# Nanobody edits against a mite SWIM-domain protein

The target is zinc finger SWIM domain-containing protein 7 homolog isoform X1 from *Oppia nitens*, or possibly one domain of it.

Target sequence: MTSNCVQQLLEVLIEKIVKNDNKIADEVMENLVALFDTEMIEALELLDSDNVSKIVSNNNCRHIYQVESGEKSKTRPGRYFCLIDANYCSCDHFRKSLSDDSVLFCKHLIACKLSIAINSFKTITKTNEEMNDLWTKHILI

Starting nanobody, numbered sequentially: QVQLQESGGGLVQAGGSLRLSCAASGNEEDIRSLGWYRQAPGKEREFVAAISWKGWSYYADSVKGRFTISRDNAKNTVYLQMNSLKPEDTAVYYCASGRGRYWGQGTQVTVSS

In silico complex, binder last:
């Protein structure tokens, strides 16, 4: 299935969530699991643990999403940053997919998109200087 | 430091029903997502159903429409209502949390033909 088709299907399912009072109906959940398989289950765990945060600048002009994700072999959760409008995630899984010309929605990006659809995320305010630092360290290499 | 206690297993005829319960205790983070797995003799353990703290549920294809998972967050208890039981459902049913880090002792479900 091509990347355009997967993105279009996800957007249809998200619209159904928004029109259903920001709630994921059973048939929408079944379609999401069929579309993303294991990545969807992992994304649900991120949502259930409230691990998605929207970081906004204090002048409210910029935002980025942060996802905290624990690895089984690590004692501290990793932090990954997502740009929703660009369909981008800073995780290694997503970055590797770009070099392979494959279309990949990593669990972090799926979790961010769904957290927005269900209106369930923490909001963190940072200064413009702090936002510039996050961009430089995690988005611009 | 997660404890999972299953109950409700037993012997039932095909077409019948059983309701399993799992009382969970421990760190709140570790018991947010709870689920059921099962293992028939000579087979690998397989996923049955799971439910999140926020109430999202999902099921294995083999049990969709027949089994219903639910939870009572005030009691930290998850339930599996099993209807239209088949001999193929015969297994030890395990409650699990933390993506399978913690398991209960299991409860036997036997469905006679």
């Amino acid at each position: 299935m091509t990347s355009n088709c997967v993105q279009q299907l996800l957007e249809v399912l998200i619209e159904k969530i928004v029109k259903n009072d920001n709630k994921i109906a059973d048939e929408v959940m079944e379609n999401l699991v069929a579309l993303f398989d294991t990545e969807m289950i992992e994304a649900l765990e991120l949502l259930d643990s409230d691990n998605v945060s929207k970081i906004v600048s204090n002048n409210n002009c910029r935002h980025i999403y942060q996802v905290e994700s624990g690895e089984k072999s690590k004692t501290r959760p990793g932090r990954y940053f997502c740009l929703i409008d660009a369909n981008y995630c800073s995780c290694d899984h997503f970055r590797k997919s770009l070099s392979d010309d494959s279309v990949l929605f990593c669990k972090h990006l799926i979790a961010c998109k769904l957290s927005i659809a269900i209106n369930s995320f923490k909001t963190i305010t940072k200064t413009n200087e702090e936002m510039n630092d996050l961009w430089t360290k995690h988005i611009l290499i | 430091q997660v404890q999972l206690q299953e109950s409700g297993g037993g012997l039932v005829q095909a077409g019948g029903s059983l309701r399993l319960s799992c009382a969970a205790s421990g760190n709140e983070e570790d018991i947010r997502s709870l689920g059921w797995y099962r293992q028939a003799p000579g087979k690998e353990r397989e996923f049955v159903a799971a439910i999140s703290w926020k109430g999202w549920s999902y099921y294995a294809d083999s049990v969709k429409g027949r089994f219903t998972i639910s939870r009572d967050n005030a009691k930290n208890t998850v339930y599996l209502q099993m209807n239209s039981l088949k001999p193929e459902d015969t297994a030890v049913y395990y409650c699990a949390s933390g993506r399978g880090r913690y398991w209960g002792q299991g409860t036997q479900v036997t469905v006679s033909s």

Every structure and binding outcome here comes from computation, not measurement.

## CDR1 and CDR3 beside the target's I41–D48 stretch

The first mutant is S33P+G98L. In the starting binder, the initial baseline, S33 grazes target D48 and G98 has no stable contact. With these edits, the binder's predicted hold is essentially unchanged, and neither is kept. P33 meets target E45 and L98 meets target I41, but binder K54 loses a hydrogen bond to the target's L47 backbone, which may offset them.

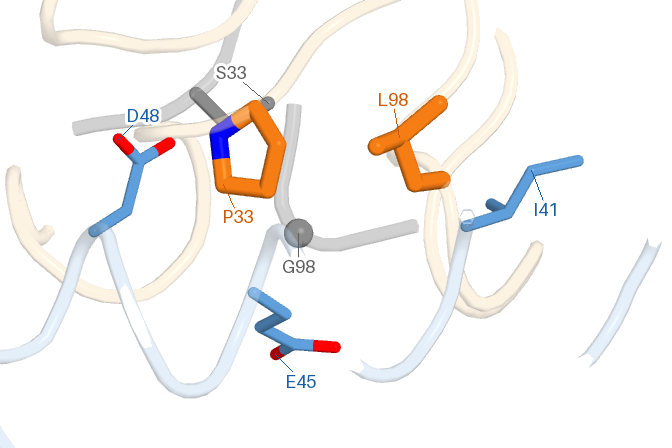
S33P+G98L near target I41, E45 and D48, with old side chains gray, new ones orange and target residues blue. In every panel, a dashed line is a polar contact in that particular model; the discussion ignores those that don't recur across predictions.

I31R+S33P pairs the same proline with an edit at binder I31, which has no steady partner. The predicted effect is a large improvement, and this mutant becomes the baseline. P33 rests against target L44 and E45, while R31 brushes target D48, S49 and D50. Binder W53 and K54 gain packing, although S52 and K54 lose hydrogen bonds. Proline may stiffen the loop and arginine may suit the acidic surface, but their contributions are not separated.

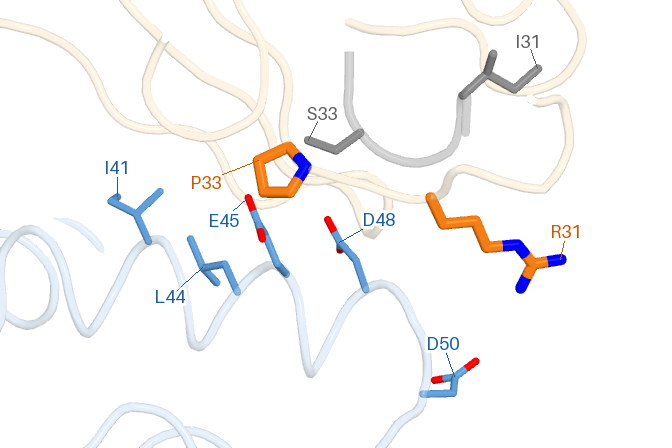
I31R+S33P beside target L44, E45, D48 and D50.

## CDR2 at the hydrophobic patch

Y58F removes the hydroxyl from a binder ring lying against target M29, V33 and I41. There is reason to expect stronger binding, and the edit is carried forward. F58 contacts target V33, I41 and L44, a nonpolar setting that probably offers a hydroxyl little compensation for losing water.

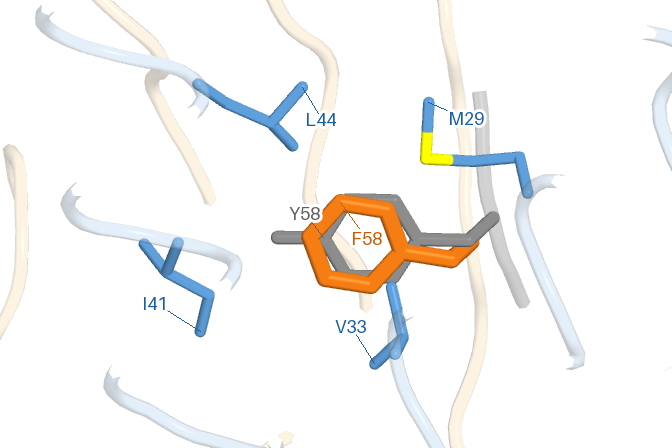
Y58F among target M29, V33, I41 and L44.

## The CDR1 and CDR3 flanks

G98L now comes alone, replacing a binder glycine that only skims target I41. This sequence is predicted to bind about as tightly as the baseline and is set aside. Leucine sits against target I41, apparently without net benefit here.

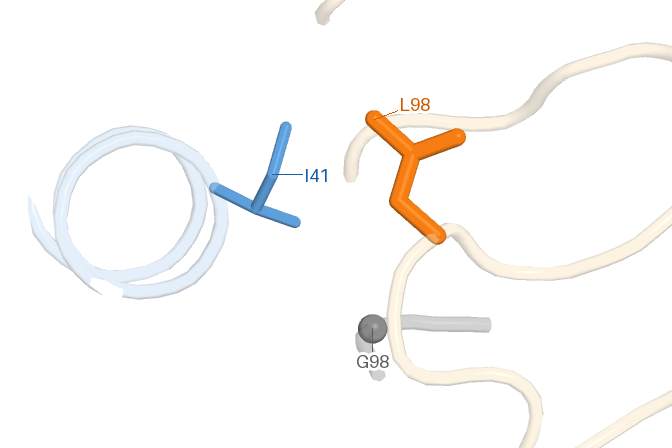
G98L next to target I41.

D30L changes a binder aspartate with no lasting target contact. Following this edit, the binder is expected to bind more tightly, giving a new baseline. L30 has no partner either, but binder E28 and E29 now reach target E71 and S49, respectively, and binder R32 forms a salt bridge with target E45. The effect looks indirect, perhaps through loop shape or reduced negative charge near an acidic surface.

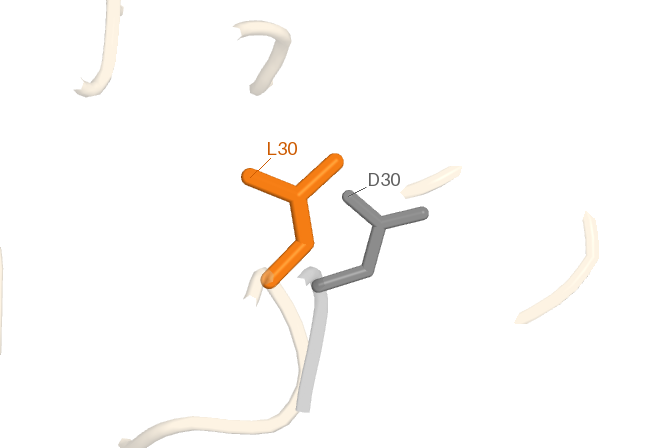
D30L, with no target residue close enough to be drawn.

R31K+G98K alters binder R31, now salt-bridged to target D50, and G98, which grazes target I41 and E45. Binding is likely worse, so the baseline stands. K98 forms a salt bridge with target E71, but binder R32 loses its own to that residue, and K31 merely brushes target D48 and S49. Lysine may be a poor substitute for arginine's broad guanidinium group, though either edit could be responsible.

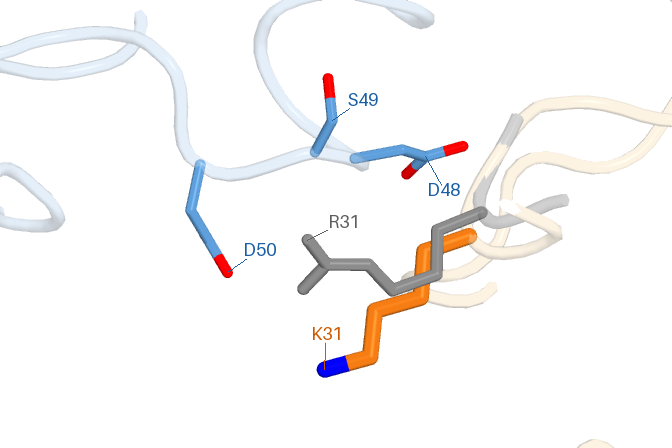
R31K near target D48, S49 and D50.

S57G+G98D changes binder S57, in slight contact with target M29, together with the same CDR3 glycine. With this pair, the modelled hold loosens greatly, and the mutant is dropped. G57 has no stable contact, D98 lies close to target E45, and binder R32 loses its salt bridge to that glutamate. Charge repulsion is a plausible cause, as is added flexibility in CDR2.

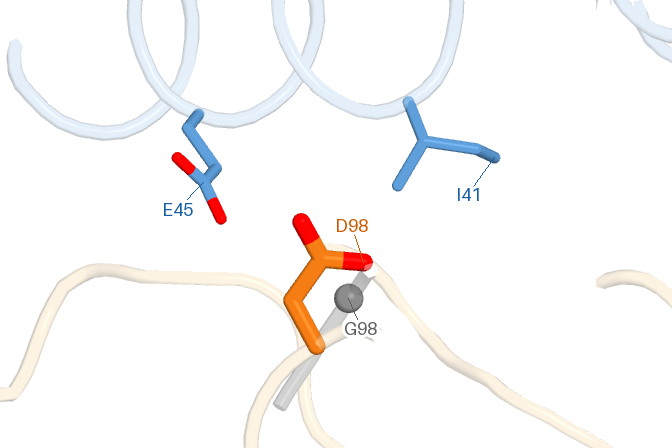
G98D near target I41 and E45.

P33S restores the binder's original serine where proline rests on target L44 and E45. The probable result is severe impairment, and proline stays. No reliable bound arrangement emerges. This single edit shows that the baseline's prediction depends on P33, perhaps for both its compact nonpolar ring and its backbone constraint.

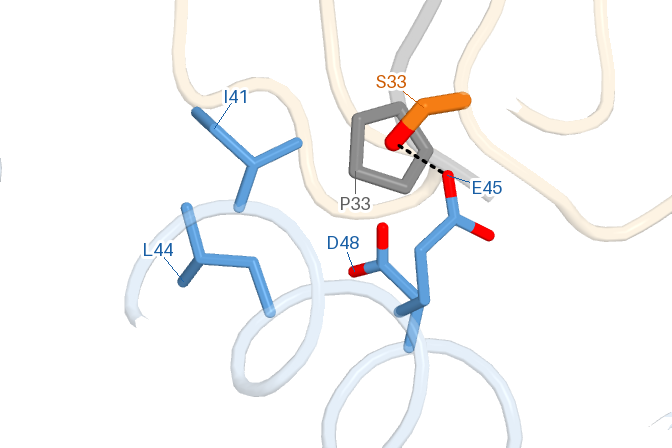
P33S beside target I41, L44, E45 and D48.

G98L+R101D replaces binder G98, still skimming target I41 and E45, and R101, which lies near the like-charged target K74. There is reason to expect tighter binding, and both edits enter the baseline. L98 lies against target I41, D101 has no steady contact, and binder R99 gains packing with target E45. Binder E28 also leaves the like-charged target E71. Since G98L alone was neutral earlier, relief of repulsion may matter, but R101D is not tested alone.

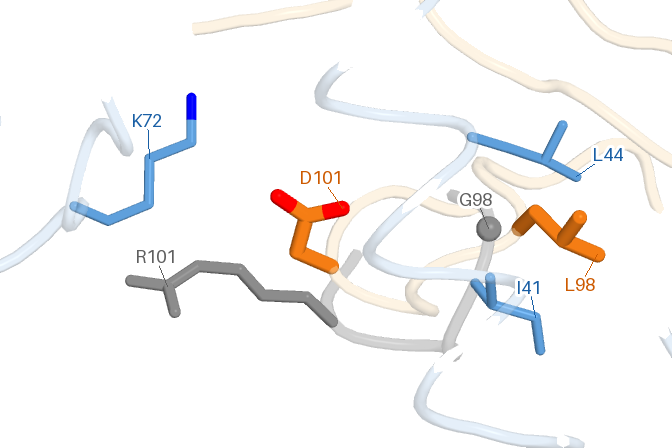
G98L+R101D, with target I41, L44 and K72.

R99V shortens a binder arginine that forms a salt bridge with target E42, leans on target E45 and approaches the positive target K107. The sequence is computed to bind about as tightly as before, so R99 remains. Valine preserves the contact with target E45, and binder F58 gains one with target L44. Losing attraction and repulsion together may roughly cancel out.

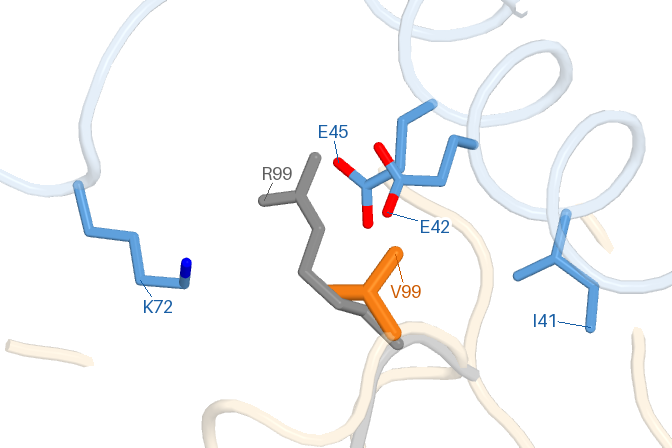
R99V near target I41, E42, E45 and K72.

E28P replaces a binder glutamate that just reaches target K72. Following this edit, predicted binding stays about level, and it is not adopted. P28 has no stable contact, suggesting that the glutamate contributes little.

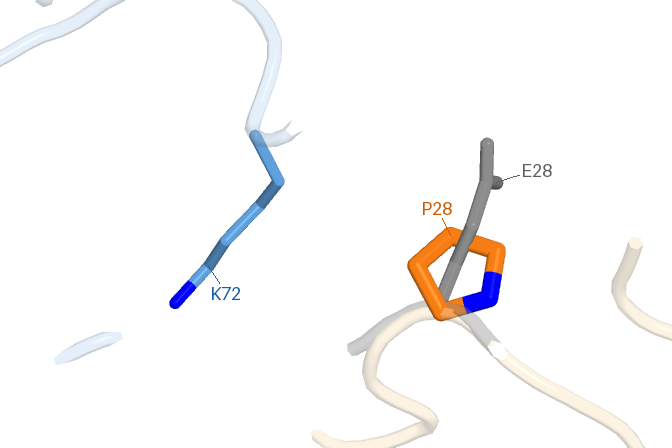
E28P near target K72.

## The loops around target I41, L44 and D48

P33K+L98F enlarges binder P33, now against target L44, E45 and D48, and L98, against target I41. Binding is likely much worse, and neither edit is retained. The complex cannot be modelled with confidence. Losing proline could suffice, as P33S suggests, leaving the effect of F98 unknown.

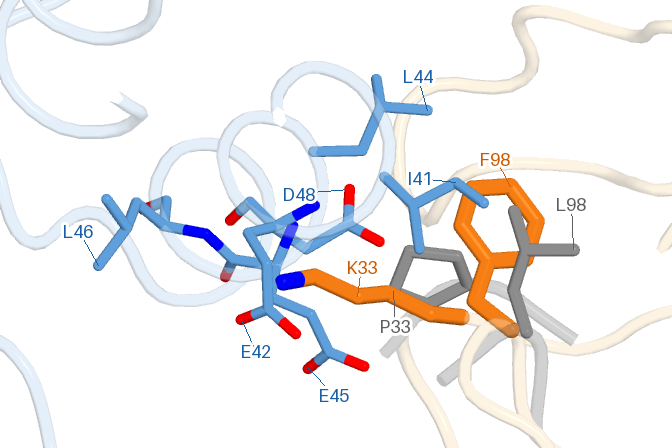
P33K+L98F laid onto the baseline's pose, near target I41, L44, E45 and D48.

E28D+S52G shortens binder E28, grazing target K72, and S52, grazing target L44 and D48. With these edits, the predicted hold loosens sharply, and the baseline is kept. D28 has no steady partner, and G52 only brushes target D48. Binder K54, W56 and S57 gain hydrogen bonds, but W56 loses packing against target L47 and I118. Glycine may let CDR2 shift, trading hydrophobic burial for less useful polar contacts, although it is not isolated.

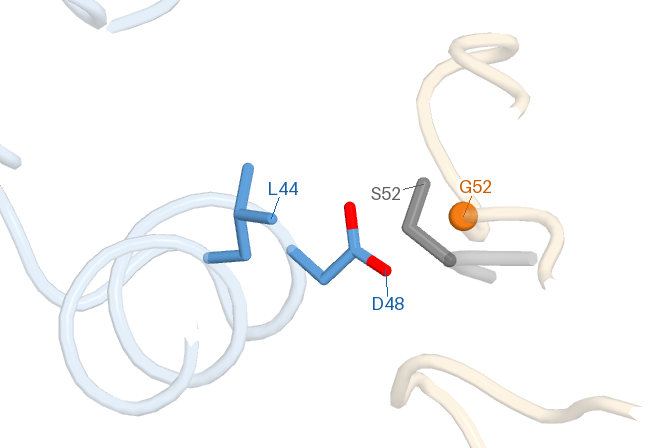
S52G beside target L44 and D48.

P33Y puts an aromatic side chain where the binder's proline meets target L44, E45 and D48. The forecast is a large impairment, and the edit is discarded. Again, no dependable complex emerges. Small serine fares as poorly as tyrosine, so bulk alone is an unlikely explanation, and proline's particular geometry probably matters.

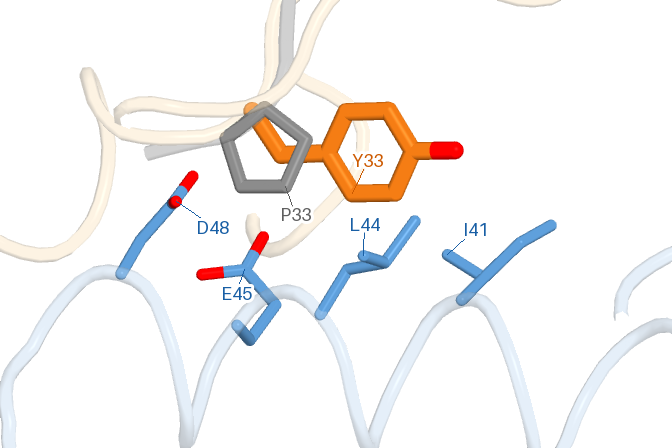
P33Y laid onto the baseline's pose, near target I41, L44, E45 and D48.

L98N makes the binder's contact with target I41 polar. There is reason to expect weaker binding, so leucine stays. N98 scarcely reaches the isoleucine, and binder R99 loses its contacts with target E42 and E45, although F58 gains packing. An amide probably suits this nonpolar spot less well than leucine, or than glycine, which brings no polar side chain.

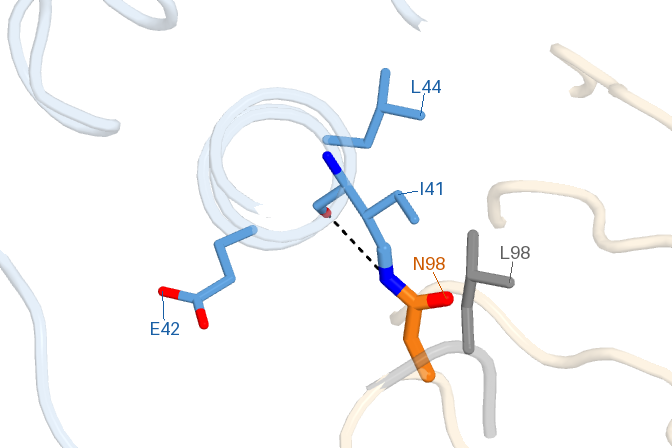
L98N near target I41, E42 and L44.

R99F replaces the binder arginine that pairs with target E42 and lies along target E45. This sequence is predicted to bind far more loosely and is not kept. F99 touches target I41, E42 and E45, and binder F58 also gains packing, so the contacts do not readily explain the decline. Valine gives up the same salt bridge harmlessly, which may point to a poor fit for the bulky ring among glutamates.

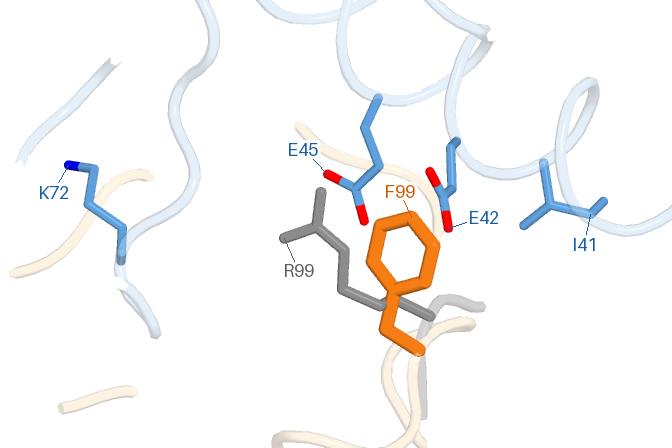
R99F near target I41, E42, E45 and K72.

## The assembled interface

The best design carries D30L+I31R+S33P+Y58F+G98L+R101D. It has a confidently modelled interface and is predicted to bind far better than the start.

Final sequence: QVQLQESGGGLVQAGGSLRLSCAASGNEELRRPLGWYRQAPGKEREFVAAISWKGWSFYADSVKGRFTISRDNAKNTVYLQMNSLKPEDTAVYYCASLRGDYWGQGTQVTVSS

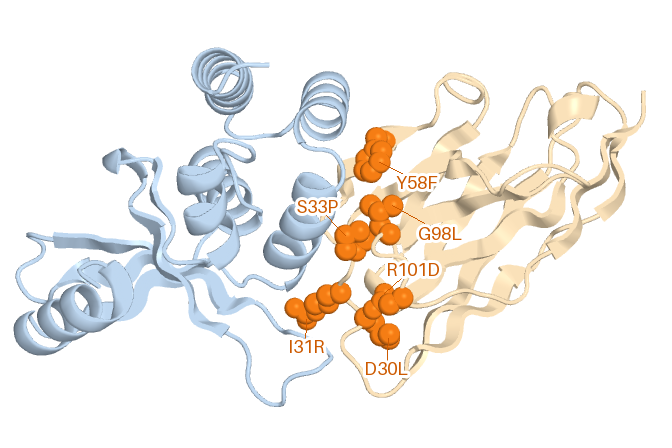
The final complex, with the target pale blue, the binder pale orange and side chains that differ from the start as orange spheres.

The predictions favor nonpolar binder side chains on the target's hydrophobic patch: W56 against I24, M29, L44, L47 and I118, phenylalanine at 58 near V33, and leucine at 98 against I41. They strongly favor proline at binder position 33, over target L44, E45 and D48.

Around that core, the models pair basic binder residues with target acids: R32 with E45, K54 with D50, R99 with E42 and framework K64 with E30. The backbones of binder W53 and K54 hydrogen-bond to target D48. Leucine is favored over aspartate at binder position 30, while R31 and D101 are supported only in combination with other edits. Binder position 28 tolerates proline, and 99 tolerates valine.

The predictions argue against replacing binder P33, or placing asparagine at 98 or phenylalanine at 99. On evidence from paired edits only, they also discourage charge at 98, lysine at 31 and glycine at 52 or 57.